The target was a bacterial arsenate reductase.

Target sequence: MNVTLWHNPGCGSSKNALDYLRDKGIEPTIYLYLKEKPDAAVLTQILTQLKAKPSDILRPKEKLGEDLGLYAEGVPEETILAAMAANAKLIQRPVAITDKGAVIARPKTKIDEIL

Starting nanobody (VHH), numbered sequentially along the chain: QVQLQESGGGLVQPGGSLRLSCAASGFTDNDYTSNWVRQAPEKGLEWVSAIDDYSGRTYYKDSVKGRFTVSRDNAKNTLYLQMNSLKPEDAAQYYCAKIKEDDYDYDTYRGQGTQVTVSS

Predicted structure:
């Protein structure tokens, strides 16, 4: 079973998802998205797998998003996408990915949908 | 002590050009992403453009692509926004913001802004 995890080691929910997979005997491939800094093409691909819009994976109500004006009504989805490509910290985590699809693992048990 | 100071705003007619500057002082490395945001009187903050200080990669909202160009002069530690073909909807207070990569939290720095007025 091949699982890729978009992981932030400093995030509790991201660590919980990693531990959840390991408790099932699954060692995921770790994608450190903050270091990798995925571009718009990579983000578009993951959004397709998530069946989501850019706004669906923007971290909610964060100081960075407020400082960049990304929560106002009517902000175009393409603007949010470009902002996330520019500032990877805006991207919601963790993301779990398999050949069956992708989920935001909040809660971690959402991973079961794609195992 | 770090500071950001925007300048270069002014009054311009539609179709005109302005070049905004953001002078950065006290920043000792290039671990930041530099962003331009703007605020019109009846609207909240609006993200416009960014440049990764390390890689030089640029990003734009769709409505400014082809009209605006973000750039940096590393020797002067200065961020620029070249604004061409200005429209009334571009009138706003423009701010630069630097966001530092950090494992645990965000360091965000922002200047006082510079006013861009577009009138016929």
């Amino acid at each position: 079973m091949n699982v890729t995890l978009w992981h932030n080691p400093g995030c509790g929910s991201s660590k919980n998802a990693l531990d959840y997979l390991r408790d099932k005997g699954i060692e995921p491939t770790i994608y450190l998205y903050l270091k990798e800094k995925p571009d718009a093409a990579v983000l578009t691909q993951i959004l397709t797998q998530l069946k989501a819009k850019p706004s669906d994976i923007l971290r909610p109500k964060e100081k960075l998003g407020e400082d960049l004006g990304l929560y106002a009504e009517g902000v175009p989805e393409e603007t949010i996408l470009a902002a996330m490509a520019a500032n990877a910290k805006l991207i919601q985590r963790p993301v779990a990915i398999t050949d069956k699809g992708a989920v935001i693992a909040r809660p971690k048990t959402k991973i079961d949908e794609i195992l | 002590q770090v500071q950001l100071q925007e300048s270069g705003g002014g009054l311009v007619q539609p179709g005109g050009s302005l070049r905004l500057s953001c002078a950065a002082s006290g920043f000792t490395d290039n671990d930041y992403t530099s962003n331009w945001v703007r605020q019109a009187p009846e609207k909240g903050l609006e993200w416009v453009s960014a440049i990764d200080d390390y890689s030089g990669r640029t990003y734009y909202k769709d409505s400014v692509k082809g009209r605006f160009t973000v750039s940096r002069d590393n020797a002067k530690n200065t961020l620029y926004l070249q604004m061409n073909s200005l429209k009334p909807e571009d009138a706003a207070q423009y701010y630069c913001a630097k966001i530092k990569e950090d494992d645990y939290d965000y360091d965000t720095y922002r200047g006082q802004g510079t006013q861009v007025t577009v009138s016929s």

Every structure and every change in binding described here came from computation, not measurement.

The first trial changed the binder's isoleucine 99 to methionine, in CDR3, and predicted binding was reduced. Methionine replaced a branched side chain with a longer, more flexible one of similarly nonpolar character. Neither version could be placed reliably on the target, so there were no contacts to explain the drop. The starting sequence remained the working design.

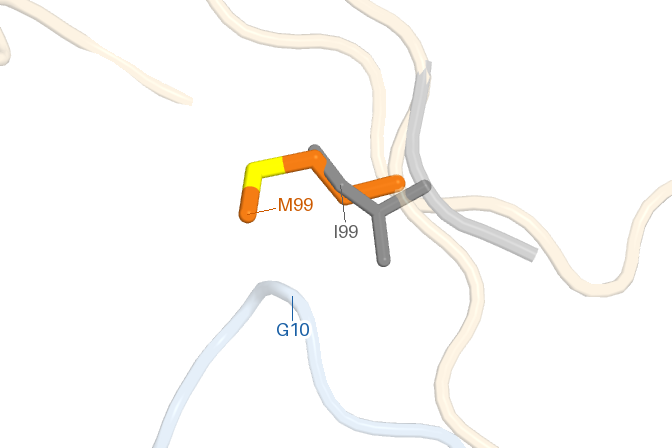
Isoleucine 99 to methionine near target Gly10, with the old binder overlaid on the new pose, the old side chain in gray, the new one in orange and target residues in blue. Only one of the repeated predictions is pictured each time, with dashes for its possible hydrogen bonds; the text goes by what most predictions agree on, which may be fewer bonds.

The second trial paired asparagine 35 to threonine in the binder's CDR1 with tyrosine 106 to aspartate in CDR3, and the variant ranked lower. One substitution shortened a polar side chain, and the other exchanged an aromatic ring for a negative charge. The binding mode was uncertain before and after, and neither substitution could be blamed individually. Both were dropped.

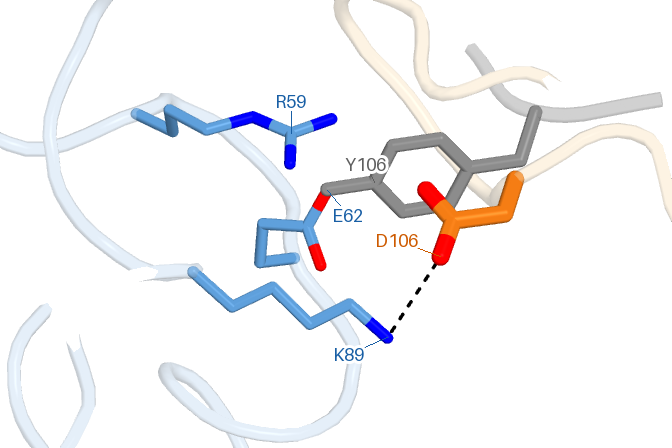
Tyrosine 106 to aspartate, with target Arg59, Glu62 and Lys89 and the old binder overlaid on the new pose.

Next, aspartate 52 to glutamate in CDR2 was combined with isoleucine 99 to methionine, and computed binding went down. The methionine had already been unfavorable alone, so the result said little about lengthening the acidic side chain at binder position 52. The complex was again too uncertain to interpret, and the pair was not kept.

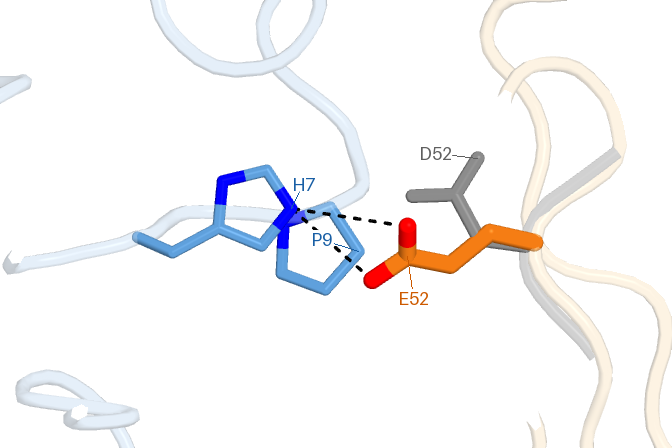
Aspartate 52 to glutamate, with target His7 and Pro9 and the old binder superimposed on the new pose.

Changing the binder's lysine 100 to glutamate, in CDR3, was expected to hurt binding. The substitution reversed a charge, but without a dependable model of either complex, the loss could not be traced to any charged group on the target. Lys100 stayed.

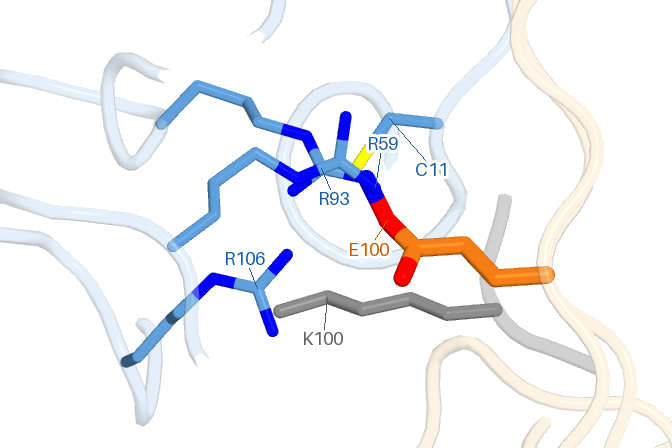
Lysine 100 to glutamate, with target Cys11, Arg59, Arg93 and Arg106 and the old binder overlaid on the new pose.

With asparagine 35 to glutamate as its only substitution, the nanobody was predicted to bind worse. A neutral amide in CDR1 had become a longer, negatively charged side chain. Neither design settled into a credible pose, which left the cause open, and the working design was still the starting sequence.

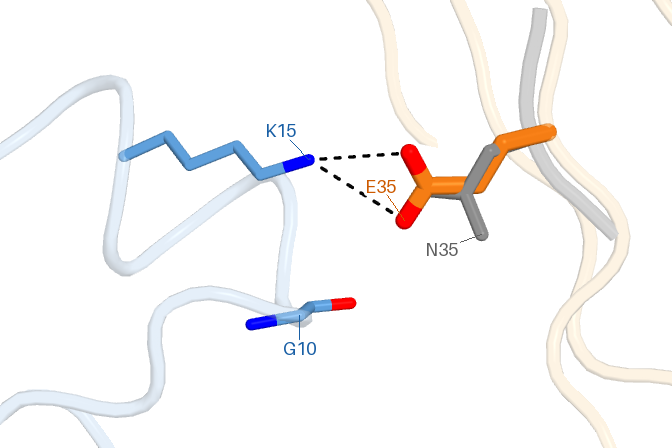
Asparagine 35 to glutamate, with target Gly10 and Lys15 and the old binder superimposed on the new pose.

The sixth trial made two substitutions, asparagine 35 to glycine in CDR1 and aspartate 103 to threonine in CDR3, and it ranked lower. Together they removed one side chain from the binder and neutralized another. No trustworthy contacts were available and the two effects could not be separated. Neither was carried forward.

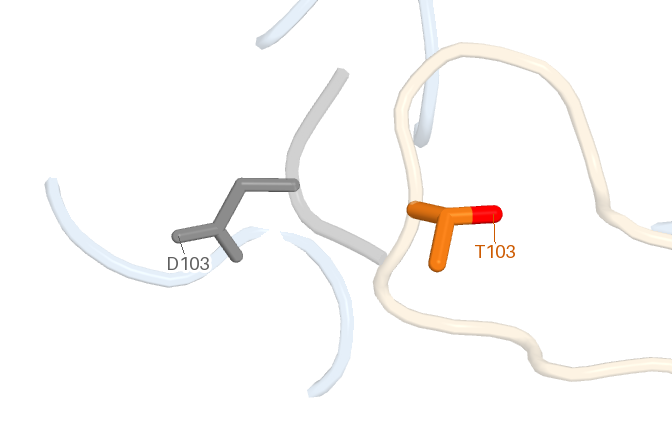
Aspartate 103 to threonine, with the old binder overlaid on the new pose and no target residue near enough to draw.

The seventh trial changed isoleucine 99 to valine, and predicted binding was improved. The nanobody now took up a well-defined position, with its CDR3 residue Val99 resting against Leu64 on a target helix. Valine keeps the branched, nonpolar shape of isoleucine but is one carbon smaller. Since the longer methionine had ranked lower, a reasonable inference was that this spot suited a compact hydrophobic side chain. The Val99 variant became the working design.

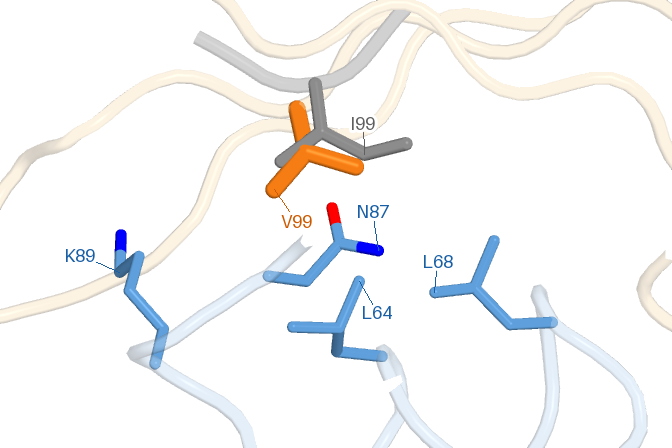
Isoleucine 99 to valine, with target Leu64, Leu68, Asn87 and Lys89.

When the binder's aspartate 103 was changed to tyrosine, in CDR3, computed binding went up sharply. Asp103 had made a backbone hydrogen bond to target Asn8 and had lain against target Leu34. Tyr103 instead packed against Asn8, which sits in a loop. The size of the gain was not obvious from that exchange alone. Possibly a broad, uncharged ring covered this surface better than a carboxylate, which is costly to withdraw from water without a positive partner. Tyr103 joined Val99 in the working design.

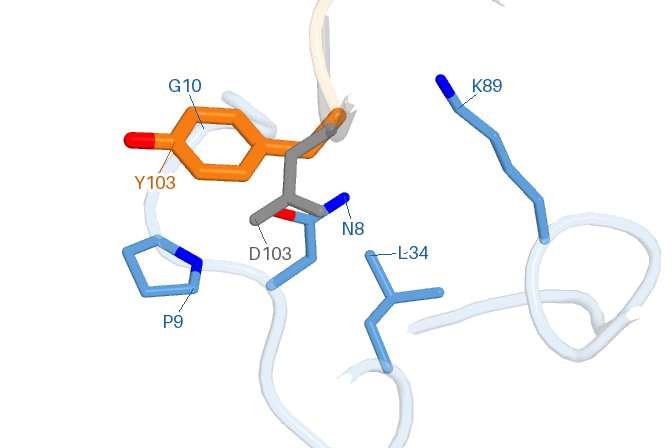
Aspartate 103 to tyrosine, with target Asn8, Pro9, Gly10, Leu34 and Lys89.

Tyrosine 106 to phenylalanine, also in CDR3, greatly reduced predicted binding. The binder's Tyr106 had only grazed target Lys89, and Phe106 made equally faint contact with target Pro9 and Gly10. Elsewhere, framework Asp62 lost its contact with target Glu78, although separating two negative charges would not ordinarily be harmful. These contacts did not account for so large a loss. The missing hydroxyl may have mattered to the shape of CDR3 or the seating of the whole nanobody, and Tyr106 was retained.

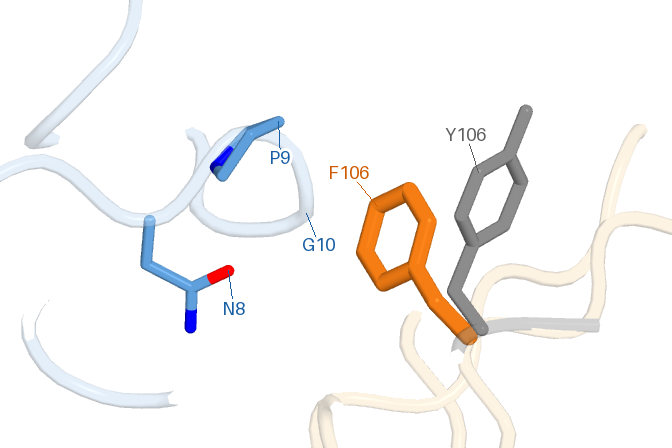
Tyrosine 106 to phenylalanine, with target Asn8, Pro9 and Gly10 and the old binder overlaid on the new pose.

The tenth trial changed asparagine 35 to leucine, and the variant ranked far lower. In the working design, this CDR1 asparagine lay against target Leu68 and formed a hydrogen bond with target Asn87. With leucine there, the binder could no longer be placed with confidence. Leucine is roughly similar in shape, but its side chain cannot form hydrogen bonds, which suggested that the polar link to Asn87 helped to fix the binder's position. The substitution was discarded.

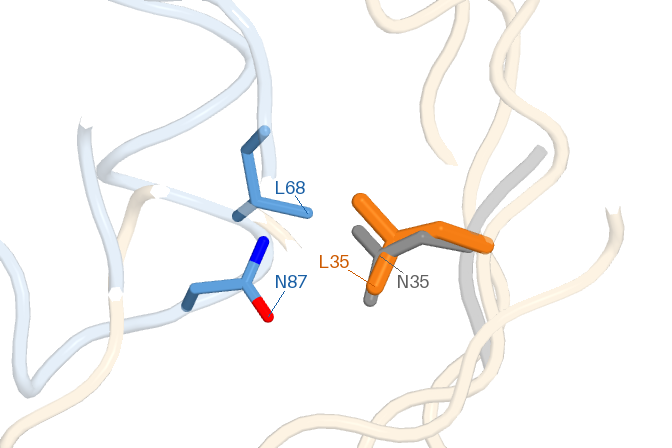
Asparagine 35 to leucine, with target Leu68 and Asn87 and the variant superimposed on the earlier design's pose.

Changing the binder's valine 99 to leucine sent computed binding steeply down. Leu99 still touched target Leu64 and also reached target Asn87, so the additional contact brought no benefit. The larger side chain may have crowded Asn87, the polar partner of binder Asn35. A limit on size would fit the whole series at position 99, in which isoleucine and leucine each ranked below valine and methionine ranked below isoleucine. The working design kept Val99.

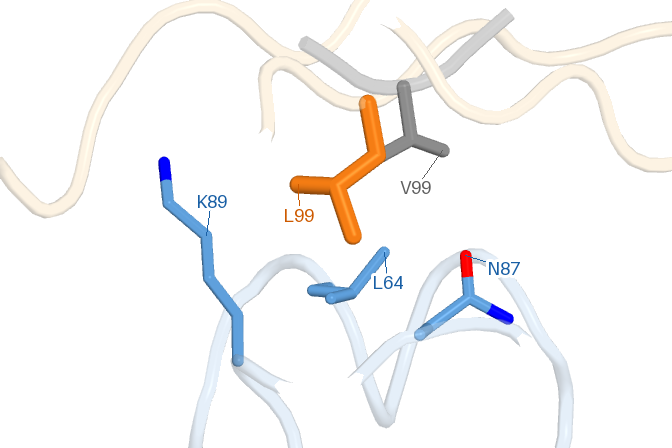
Valine 99 to leucine, with target Leu64, Asn87 and Lys89.

A variant carrying alanine 50 to tryptophan, in CDR2, was predicted to bind far worse. The binder's Ala50 had just brushed Ala86 on a target helix, whereas the tryptophan variant had no reliable binding mode. Light contact did not necessarily mean that there was a cavity to fill. More likely, the helix lay too close to admit a bulky indole ring. Ala50 was left in place.

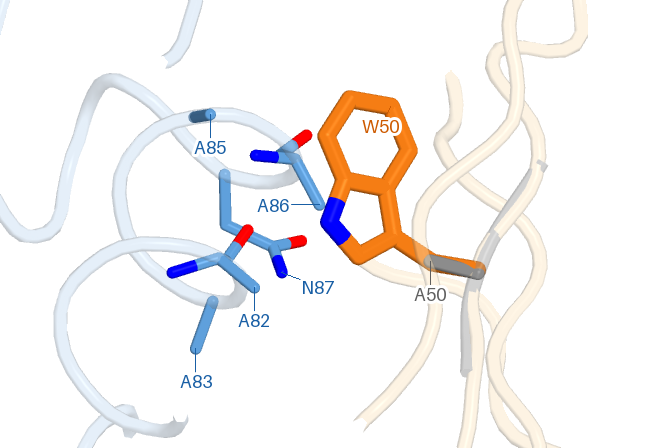
Alanine 50 to tryptophan, with target Ala82, Ala83, Ala85, Ala86 and Asn87 and the variant overlaid on the earlier design's pose.

The thirteenth trial changed tyrosine 59 to leucine in CDR2 and left predicted binding essentially unchanged. Tyr59 had covered target Ala85 and Ala86. Leu59 kept both contacts and added target Ala82, while binder Arg57 gained a hydrogen bond to the backbone of Ala85. This alanine-rich helical face offers small nonpolar groups, and it appeared to accept an aromatic or an aliphatic partner about equally. With no clear advantage to leucine, Tyr59 stayed.

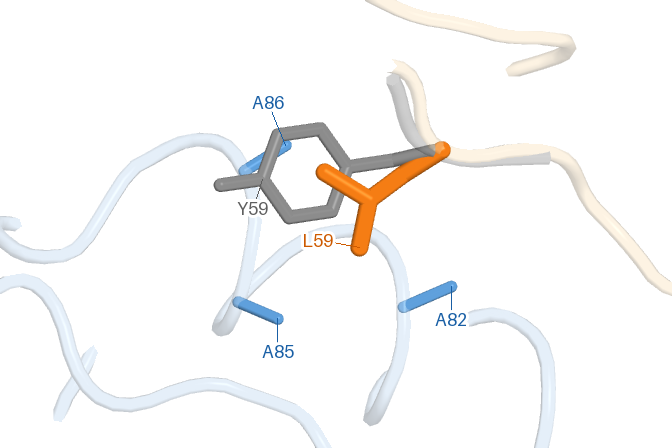
Tyrosine 59 to leucine, with target Ala82, Ala85 and Ala86.

Two neighboring CDR3 substitutions, glutamate 101 to asparagine and aspartate 102 to serine, were together expected to help binding. Asn101 lay against target Lys37 as Glu101 had, and Ser102 preserved the backbone hydrogen bond to target Lys89. The contacts therefore did not explain the gain. Neither acid had formed a salt bridge with its nearby lysine, so neutral polar residues may have done the same job at a lower cost in shedding water. Neither substitution was tested alone, and both entered the working design.

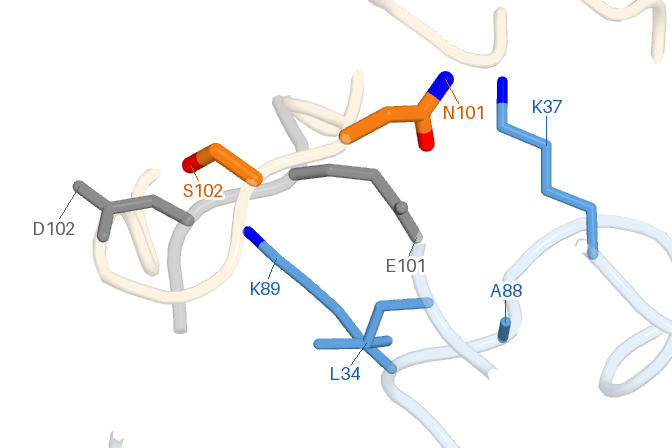
Glutamate 101 to asparagine and aspartate 102 to serine, with target Leu34, Lys37, Ala88 and Lys89.

The next trial changed asparagine 35 to phenylalanine, and computed binding fell. The ring kept the contact with target Leu68 and reached target Ala86, but the hydrogen bond to target Asn87 was gone. Nearby in CDR1, binder Thr33 lost its hydrogen bond to the Ala86 backbone, along with its packing against Ala86 and Asn87. The ring seemed to gain nonpolar contact at the expense of a small polar network, in keeping with the leucine result at this position. Asn35 was retained.

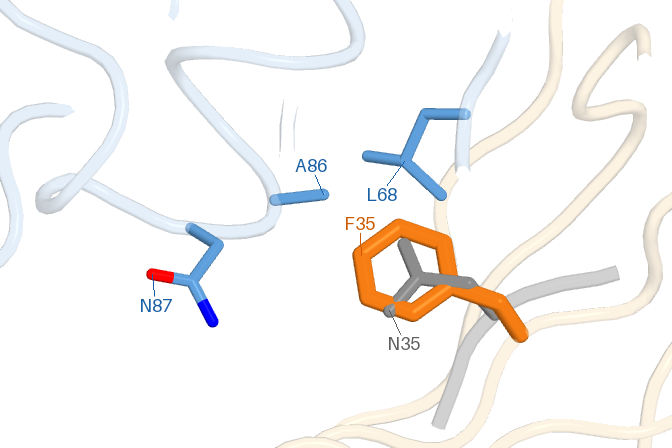
Asparagine 35 to phenylalanine, with target Leu68, Ala86 and Asn87.

With aspartate 52 changed to arginine in CDR2, the nanobody ranked about the same. Asp52 had formed a salt bridge with target Lys37. Arg52 instead packed against that lysine and made hydrogen bonds to the backbones of target Lys37 and Ala85, while binder Asp31 took over the salt bridge. This compensation probably explained why a charge reversal was tolerated. The working design kept Asp52.

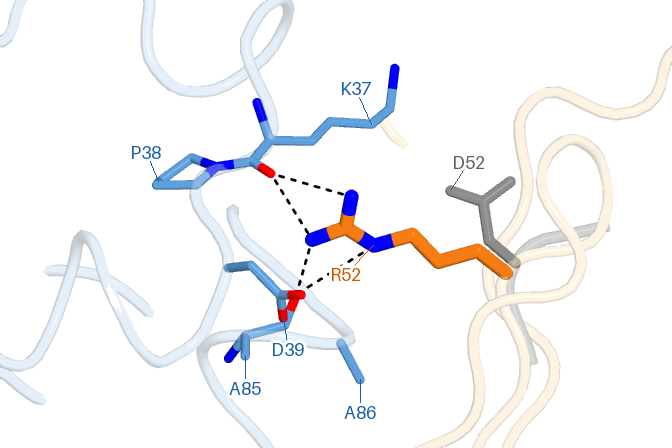
Aspartate 52 to arginine, with target Lys37, Pro38, Asp39, Ala85 and Ala86.

Changing tyrosine 104 to lysine, in CDR3, made no appreciable difference to predicted binding. The binder's Tyr104 had rested on Gly10 in a target loop, whereas Lys104 had no consistent partner on the target. The ring's contact thus appeared to contribute little, in contrast to the large effects seen at binder positions 103 and 106. The substitution was not adopted.

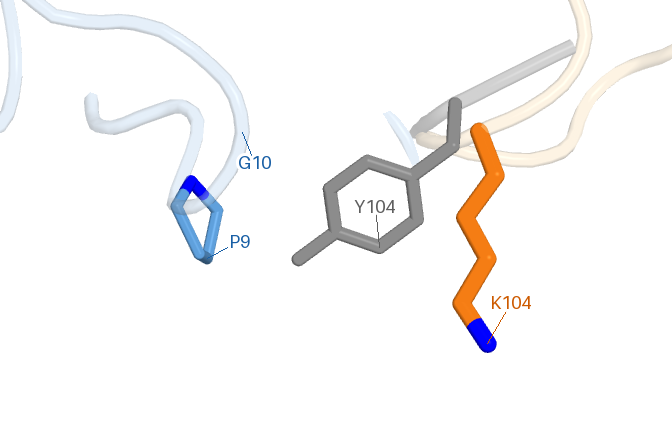
Tyrosine 104 to lysine, with target Pro9 and Gly10.

The best design overall was the working design from the fourteenth trial. It carried isoleucine 99 to valine, glutamate 101 to asparagine, aspartate 102 to serine and aspartate 103 to tyrosine, all in CDR3. It ranked far above the starting sequence, and its interface was predicted with confidence.

Final sequence: QVQLQESGGGLVQPGGSLRLSCAASGFTDNDYTSNWVRQAPEKGLEWVSAIDDYSGRTYYKDSVKGRFTVSRDNAKNTLYLQMNSLKPEDAAQYYCAKVKNSYYDYDTYRGQGTQVTVSS

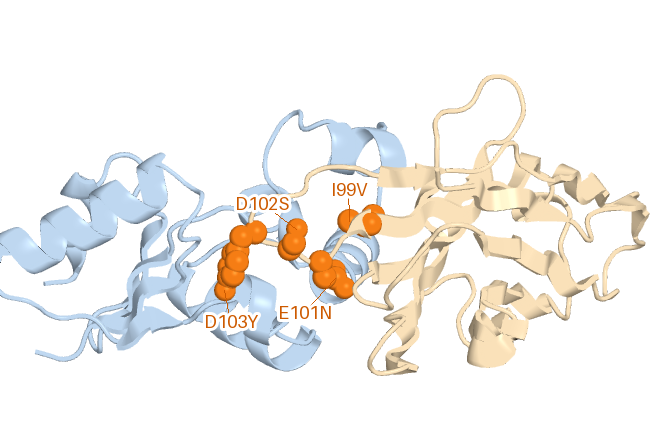
The whole final complex, with the target in pale blue, the binder in pale orange and the side chains that differ from the start as orange spheres.

Taken together, the predictions favored a binder that laid nonpolar side chains against the target's helices. Target Leu68 was met by binder Asn35 and by framework Val37 and Trp47. Trp47 also made a backbone-to-backbone hydrogen bond with Leu68 and covered target Ala82 and Ala83, while framework Leu45 touched target Asp67. These framework residues were never varied, so their importance rested on the modelled structure alone. Against target Leu64, compact valine was the best residue tried at binder position 99, and either tyrosine or leucine served at position 59 against the helical alanines.

The predictions also favored small polar residues facing target Ala86 and Asn87, where binder Thr33 and Asn35 supplied hydrogen bonds. Every variant that replaced Asn35 ranked lower, although two of them carried a second substitution. In CDR3, the preference was for neutral residues over the original acidic run: asparagine and serine as a pair at 101 and 102, and tyrosine at 103, which in the final model lay against target Pro9 and Leu34. Binder Lys100, Ser102 and Asp105 held target Lys89 through backbone hydrogen bonds, and target Lys37 had an acidic partner in binder Asp52, or in Asp31 when position 52 became arginine.

Binder positions 52, 59 and 104 each tolerated a quite different side chain and looked the most open to variation. The predictions argued against enlarging Val99, putting a bulky ring at Ala50, making Asn35 hydrophobic or acidic, reversing the charge of Lys100 and removing the hydroxyl of Tyr106. Ala50 and Tyr106 made only marginal contact with the target in the models, yet a single substitution at either caused a large loss of predicted binding.